# Fitting a helical minibinder to a Mn catalase-like protein

The binder covers a mostly helical surface of a Mn catalase-like protein, where hydrophobic side chains lie beside charged patches and a stretch of loop.

Target sequence: MKGLQFFGNRVEDAANAFIDVLKYSDQSVTYPDFKDIDPWPDEIINMFYVIWKNAKFSELSAIIMYTQQSSRFEEISELMLGIGLVEMRHLDKISDFLQKADPYEDYSTMNINPTIEIGSTWEQALKIALNSEIETIGHYKKIQRAIAQYEERSDYNDVNYFLEKLIADEEHHMKLLKEAMGMDKATKGVTVIIK

Starting binder, 82 residues in three helices: MKKKKKTTKRLVEEFAEEVMDAALAFIETHGDDDDDMLLVYAEALMILDEKAKKNNPDPKTVKILFLDIFEFLRKLKEILKQ

The predicted pose of the binder on its target:
């Protein structure tokens, strides 16, 4: 069985985290159907490319960061792998959306940020990851504000609901990261300080 | 950057071959729904991480390599669905 040999110890850990992937995403919000998505204006498409792959704090950056953090820091390995799997699904779903919203996909016109930052300790890794989630939420909310001018489109509600799902998952990740740092239990109401 | 260009090409070729063989075997054995494909993408990234540890490529190269293989695997999924 080549499929069974495909997954070593690290992949076995991924399969276990996959079984529990629901605890790493916000189950109260689901992905929309992209069946009726029409092409969107370049202004909006470019913002999606930024958060999908180009920015320092993009879905592409996040899945690489979380995977490397999981590999390096045993103390948070399961947590980071589980969050990374949700981010991988985000990358896949944004790709599905863009196949409909931007049929002209062109990698050559996009600038990919050359940075991956994972931390030197598991505690620093948590802080770096929390900051990444905050920045990503900000980017998705910026897209939400930008699409408000297109509320008369027949596919507006699907795109807005997609953004709500992505934001909900990132907010759930923030909750999980804060719990791992002990912040929710000890410092409720205190502004998070990122070093 | 003549030598770095050759080294990068070899890294890309080795990565692609290893992922291709593993992905095809998995998909044909287990399927290609969204959850199955998530495991395939995760395996590709873990293979990439092992090669990155060994070869220490710059972070942009890591991002480009994963993105290229990710897009290829999505196309492969569509071909196999037919």
């Amino acid at each position: 069985m080549k499929g069974l040999q495909f997954f070593g110890n690290r992949v076995e850990d991924a399969a276990n985290a996959f079984i529990d992937v629901l605890k790493y995403s916000d189950q109260s919000v689901t992905y929309p159907d992209f069946k009726d998505i029409d092409p969107w204006p370049d202004e909006i498409i470019n913002m999606f490319y930024v958060i999908w792959k180009n920015a320092k704090f993009s879905e592409l950056s996040a899945i690489i960061m979380y995977t490397q953090q999981s590999s390096r820091f045993e103390e948070i390995s399961e947590l980071m792998l589980g969050i990374g799997l949700v981010e991988m699904r985000h990358l896949d779903k944004i790709s599905d959306f863009l196949q409909k919203a931007d049929p002209y996909e062109d990698y050559s016109t996009m600038n990919i940020n050359p940075t991956i930052e994972i931390g030197s300790t598991w505690e620093q890794a948590l802080k770096i990851a929390l900051n990444s989630e905050i920045e990503t939420i900000g980017h998705y909310k910026k897209i939400q504000r930008a699409i408000a001018q297109y509320e008369e489109r027949s596919d507006y509600n699907d795109v807005n609901y997609f953004l709500e799902k992505l934001i909900a998952d990132e907010e759930h990740h923030m909750k999980l990261l804060k719990e791992a740092m002990g912040m929710d239990k000890a410092t409720k109401g205190v502004t998070v300080i990122i070093k | 950057m003549k030598k770095k260009k050759k080294t990068t090409k070899r890294l890309v070729e080795e990565f692609a071959e290893e992922v291709m063989d593993a992905a095809l075997a998995f998909i044909e054995t287990h399927g290609d729904d969204d959850d199955d494909m998530l495991l395939v993408y995760a395996e590709a990234l873990m293979i990439l991480d092992e090669k990155a540890k060994k070869n220490n490529p710059d972070p942009k190269t890591v991002k480009i390599l994963f993105l290229d293989i990710f897009e290829f695997l999505r196309k492969l999924k569509e071909i196999l669905k037919q």

All structures and binding effects here are computed, and none has been tested by experiment. Each variant is compared with the reference, the best design so far. Residues belong to the binder unless identified as the target's.

## 1. H30->I + E43->L + L45->Y + P59->T

In the starting design, H30 grazes target G3 and L4, E43 meets target F7 and V11, and P59 rests on target T115 and I116. L45 nestles among target I63, I64, T67 and M88.

Predicted affinity decreases sharply, and no reliable binding pose emerges. Tyrosine may be too bulky for position 45, although any of the four mutations could contribute.

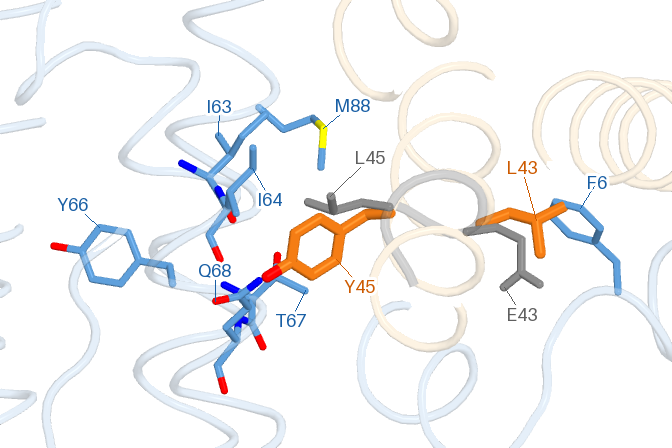
L45->Y and E43->L overlaid on the reference pose, with old side chains gray, new ones orange and target residues, including F6, I64 and M88, blue. These views use one predicted model apiece and draw its polar contacts as dashes; the text goes by what most predictions agree on, which may be fewer bonds.

## 2. L45->K + L67->Y

L45, on helix 2, occupies the patch around target I64, while L67, on helix 3, touches target K53 and L60.

The variant comes out far behind in the prediction and cannot be placed confidently. Burying lysine's charge among nonpolar groups is a plausible cause.

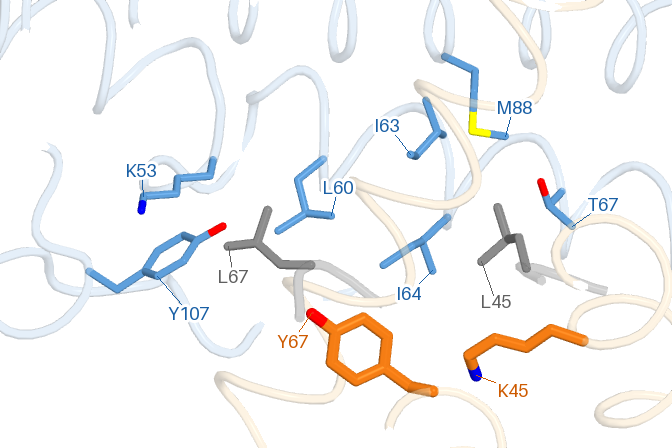
L67->Y and L45->K overlaid on the reference pose near target K53, L60, I64 and M88.

## 3. L39->Q + A42->V + K53->Q + V62->F

L39 contacts target F18, and A42 brushes target L85 and M88. K53 hydrogen-bonds to target S71, and V62 lies against target I64 and I116.

A large decrease in predicted affinity follows, leaving the pose uncertain. Enlarging positions 42 and 62 may crowd the interface.

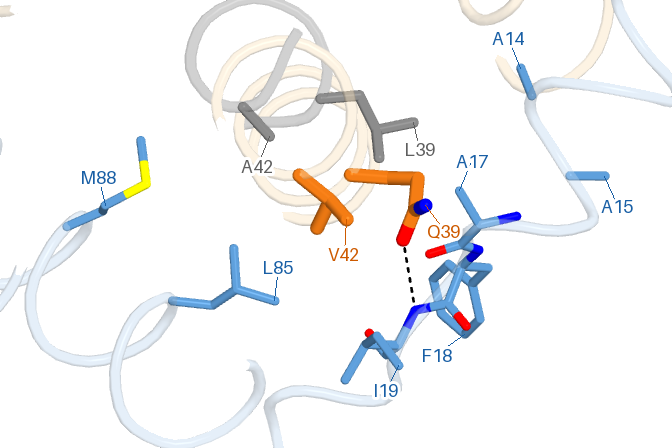
L39->Q and A42->V beside target F18, L85 and M88.

## 4. A23->R + E43->Q + L45->K + F70->Q

A23 has no consistent partner. E43 touches target F7 and V11, L45 the patch around target I64, and F70 target L91, D92 and S95.

The prediction puts this variant far behind, without a dependable pose. Making two hydrophobic contact residues polar probably hurts.

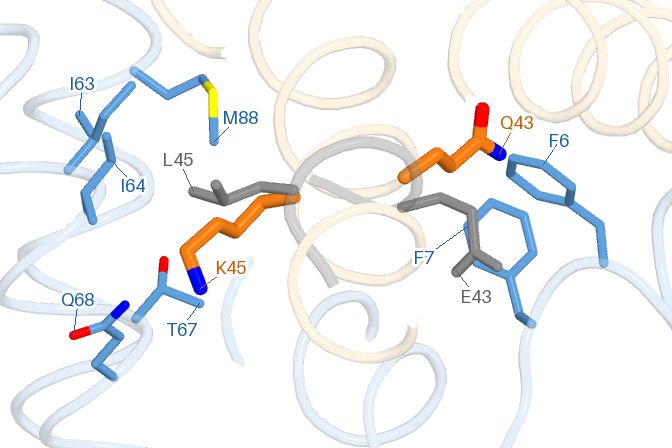
L45->K and E43->Q overlaid on the reference pose near target F7, I64 and M88.

## 5. D49->K + E50->F + F70->Y + R74->Y

D49 hydrogen-bonds to target S71, E50 skims target R10, and F70 covers target L91, D92 and S95. R74 forms salt bridges with target D92 and D96 and hydrogen bonds with target S95 and Q99.

Predicted affinity decreases steeply, and the complex is poorly defined. Tyrosine cannot replace arginine's charge pairing, which may explain part of the loss.

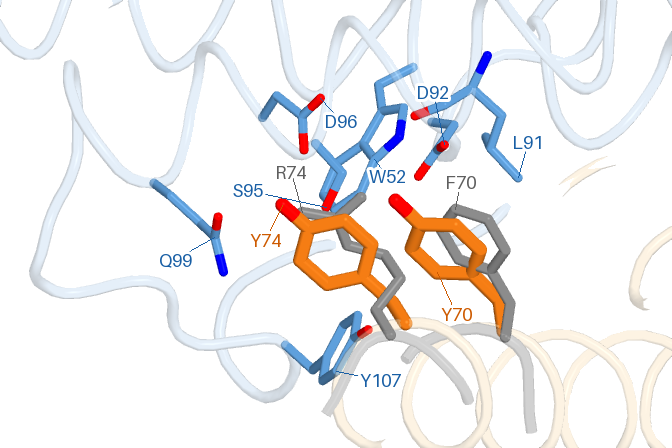
R74->Y and F70->Y overlaid on the reference pose near target D92, S95 and D96.

## 6. L39->V + K63->T

L39 touches target F18. K63 extends along target L60, I64, I112 and I116, hydrogen-bonding to target S61 and the backbone of target N113 and T115.

This pair falls far behind in the prediction. V39 still meets target F18, but T63 reaches only target L60, and a new salt bridge from K77 to target D92 does not compensate. Threonine is probably too short to engage the loop.

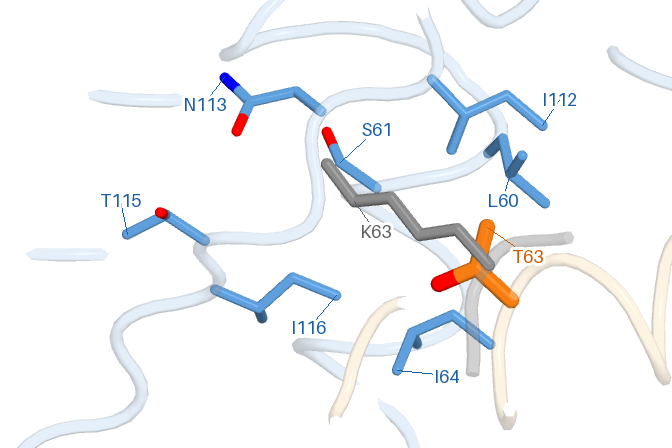
K63->T beside target L60, S61, N113 and T115.

## 7. H30->Y + P59->N

H30, on helix 1, lightly contacts target G3 and L4. P59, on helix 3, meets target T115 and I116.

Predicted affinity decreases greatly. With no trustworthy pose, the contacts offer no clear explanation.

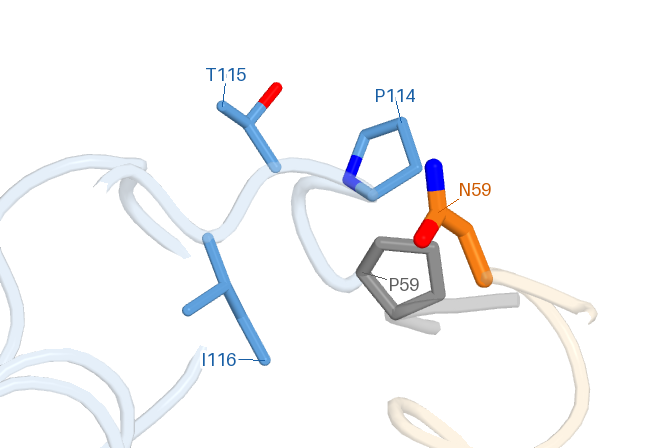
P59->N overlaid on the reference pose near target P114, T115 and I116.

## 8. T29->V + E43->R

T29 just reaches target M1, and E43 lies against target F7 and V11.

The variant lands far behind in the prediction, its placement unresolved. Arginine may be repelled by nearby target R10.

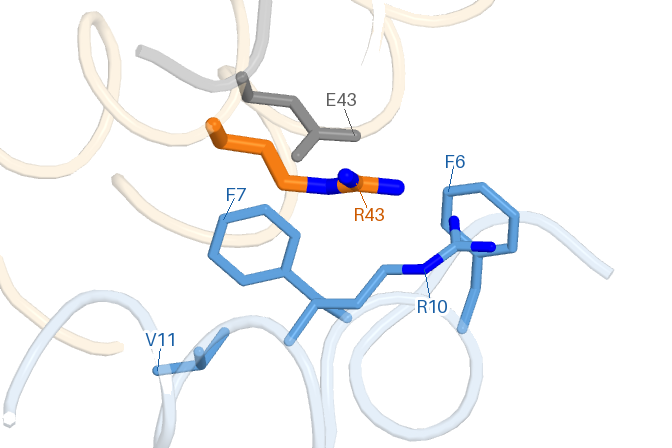
E43->R beside target F7, R10 and V11.

## 9. E71->A + R74->E

E71 rests on target Y107, and R74 pairs with target D92 and D96.

Predicted affinity decreases heavily, with no convincing pose. Glutamate facing two aspartates likely turns attraction into repulsion. The starting design remains the reference.

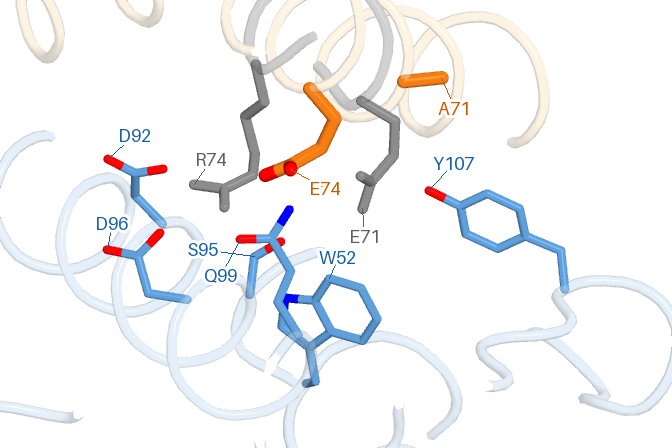
R74->E and E71->A overlaid on the reference pose near target D92, D96 and Y107.

## 10. H30->Y + D36->T + L67->F + E71->L

H30 grazes target G3 and L4, while D36 has no stable contact. L67 meets target K53 and L60, and E71 meets target Y107.

Predicted affinity increases, and all four mutations enter the reference. F67 keeps leucine's partners and adds target W52, while L71 stays on target Y107. Elsewhere, K60 gains a hydrogen bond to the backbone of target M110. Since Y30 and T36 make no lasting contact, better hydrophobic packing against the two aromatic rings is the likeliest reason, though no mutation is tested alone.

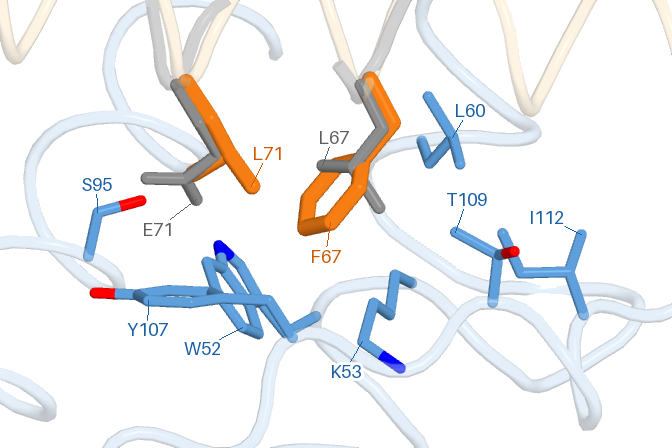
L67->F and E71->L beside target W52, K53, L60 and Y107.

## 11. F26->I + L45->M

F26, on helix 1, now touches target V11. L45 contacts target I63, I64, T67 and M88.

The variant comes out ahead in the prediction and becomes the reference. I26 retains target V11, and M45 keeps every partner except target I63. V62 gains contact with target I116 as F66 loses target M88. Flexible methionine may let the helices settle better, but the contacts do not show which mutation helps.

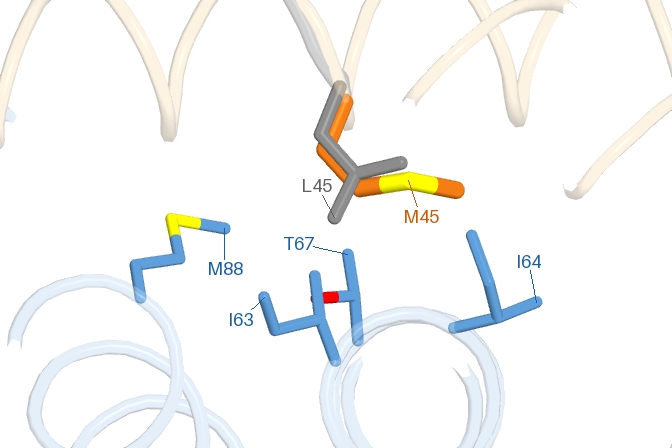
L45->M among target I63, I64, T67 and M88.

## 12. L38->I + D49->E + K63->L + L71->F

L38 touches target F18, M88 and R89, and K63 hydrogen-bonds to target S61 and the target loop. In this reference, D49 makes polar contacts with target Q68, S71 and R72, and L71 meets target W52 and Y107.

Predicted affinity decreases sharply. L63 lies against the loop without lysine's hydrogen bonds, and E49 only skims the surface. I38 loses target F18, and F71 loses target W52. Hydrophobic contact apparently cannot replace the lost polar interactions.

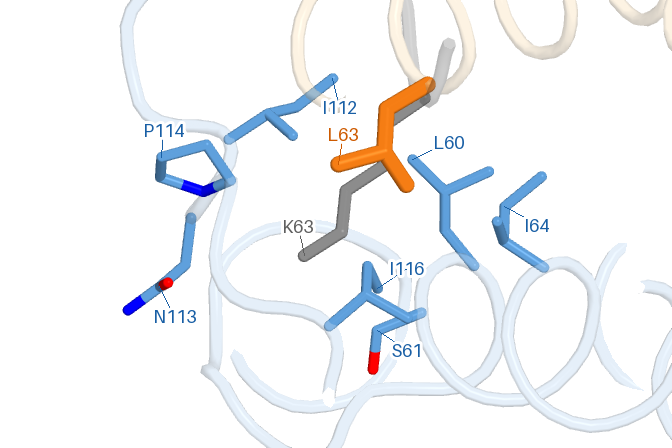
K63->L beside target S61, I112, N113 and I116.

## 13. M45->L + M46->Q + L71->T + R74->Q

M45 contacts target I64, T67 and M88, and M46 contacts target R10 and L81. L71 sits on target W52 and Y107, while R74 bridges target D92 and D96.

The prediction leaves this variant far behind. L45 touches target I63 and M88, but Q46, T71 and Q74 make only glancing contact. Lost packing and lost salt bridges probably both matter.

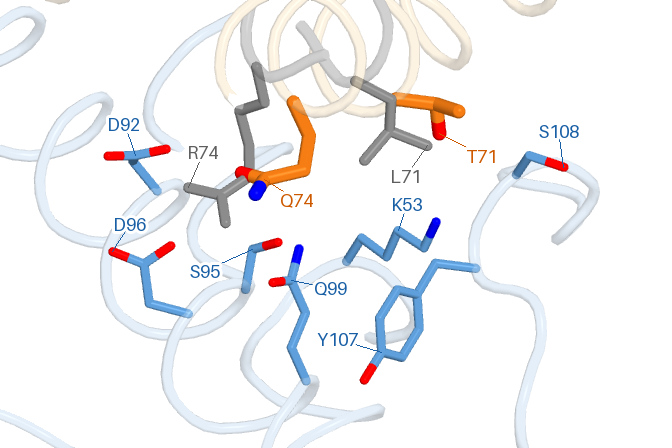
R74->Q and L71->T beside target D92, D96 and Y107.

## 14. A22->I + D34->E + A42->N + F70->Y

A22 touches target F7, D34 lies near the like-charged target D92, and A42 meets target M88. F70 covers target L91, D92 and S95.

Predicted affinity decreases greatly, and no pose is reliable. The alanine sites may lack room for larger groups, or tyrosine's hydroxyl may be awkward to bury.

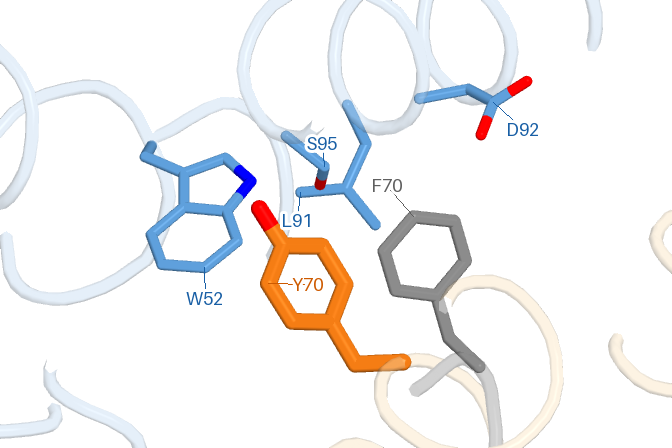
F70->Y overlaid on the reference pose near target W52, L91, D92 and S95.

## 15. L71->V + R74->P

L71 contacts target W52 and Y107, and R74 engages target D92, S95, D96 and Q99.

This variant comes out far behind in the prediction, lacking a credible pose. Proline cannot form salt bridges and probably also distorts helix 3.

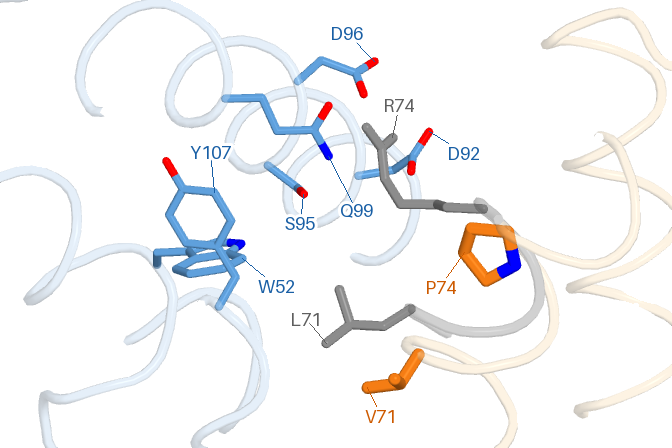
R74->P and L71->V beside target W52, D92, D96 and Y107.

## 16. P59->N + I64->K

Both positions face the target loop, P59 at target I116 and I64 at target T109.

Predicted affinity is essentially unchanged, so the reference stands. Both replacements keep those contacts, suggesting tolerant positions. E43 gains a salt bridge to target R10 as M46 loses contact with it. Both mutations of variant 7 have now been tolerated separately, so that loss may reflect their combination or the earlier background.

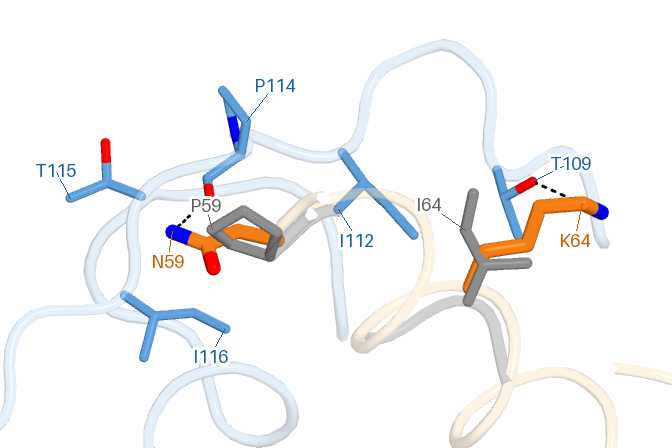
P59->N and I64->K beside target T109 and I116.

## What the target wants from a binder

The best design is variant 11, far ahead of the start in the prediction. It carries F26->I + H30->Y + D36->T + L45->M + L67->F + E71->L.

Final sequence: MKKKKKTTKRLVEEFAEEVMDAALAIIETYGDDDDTMLLVYAEAMMILDEKAKKNNPDPKTVKILFFDIFLFLRKLKEILKQ

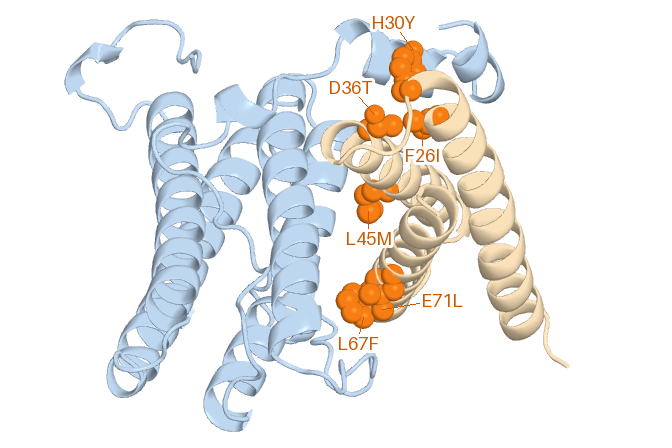
The final complex, with the target pale blue, the binder pale orange and side chains that differ from the start as orange spheres.

The predictions favor a hydrophobic face on helices 2 and 3: methionine at 45 against target I64, T67 and M88, phenylalanine at 67 and leucine at 71 against the aromatic patch of target W52 and Y107, and phenylalanine retained at 70. They also favor keeping the surrounding polar anchors: lysine at 63 to reach the target loop's backbone, arginine at 74 to pair with target D92 and D96, and aspartate at 49 beside target S71 and R72.

Because the mutations come in groups, individual preferences remain inferences. The predictions weigh against lysine or tyrosine at 45, larger side chains at 42, arginine at 43 and, most clearly in the modeled contacts, replacements that remove the reach and positive charge of K63 or R74.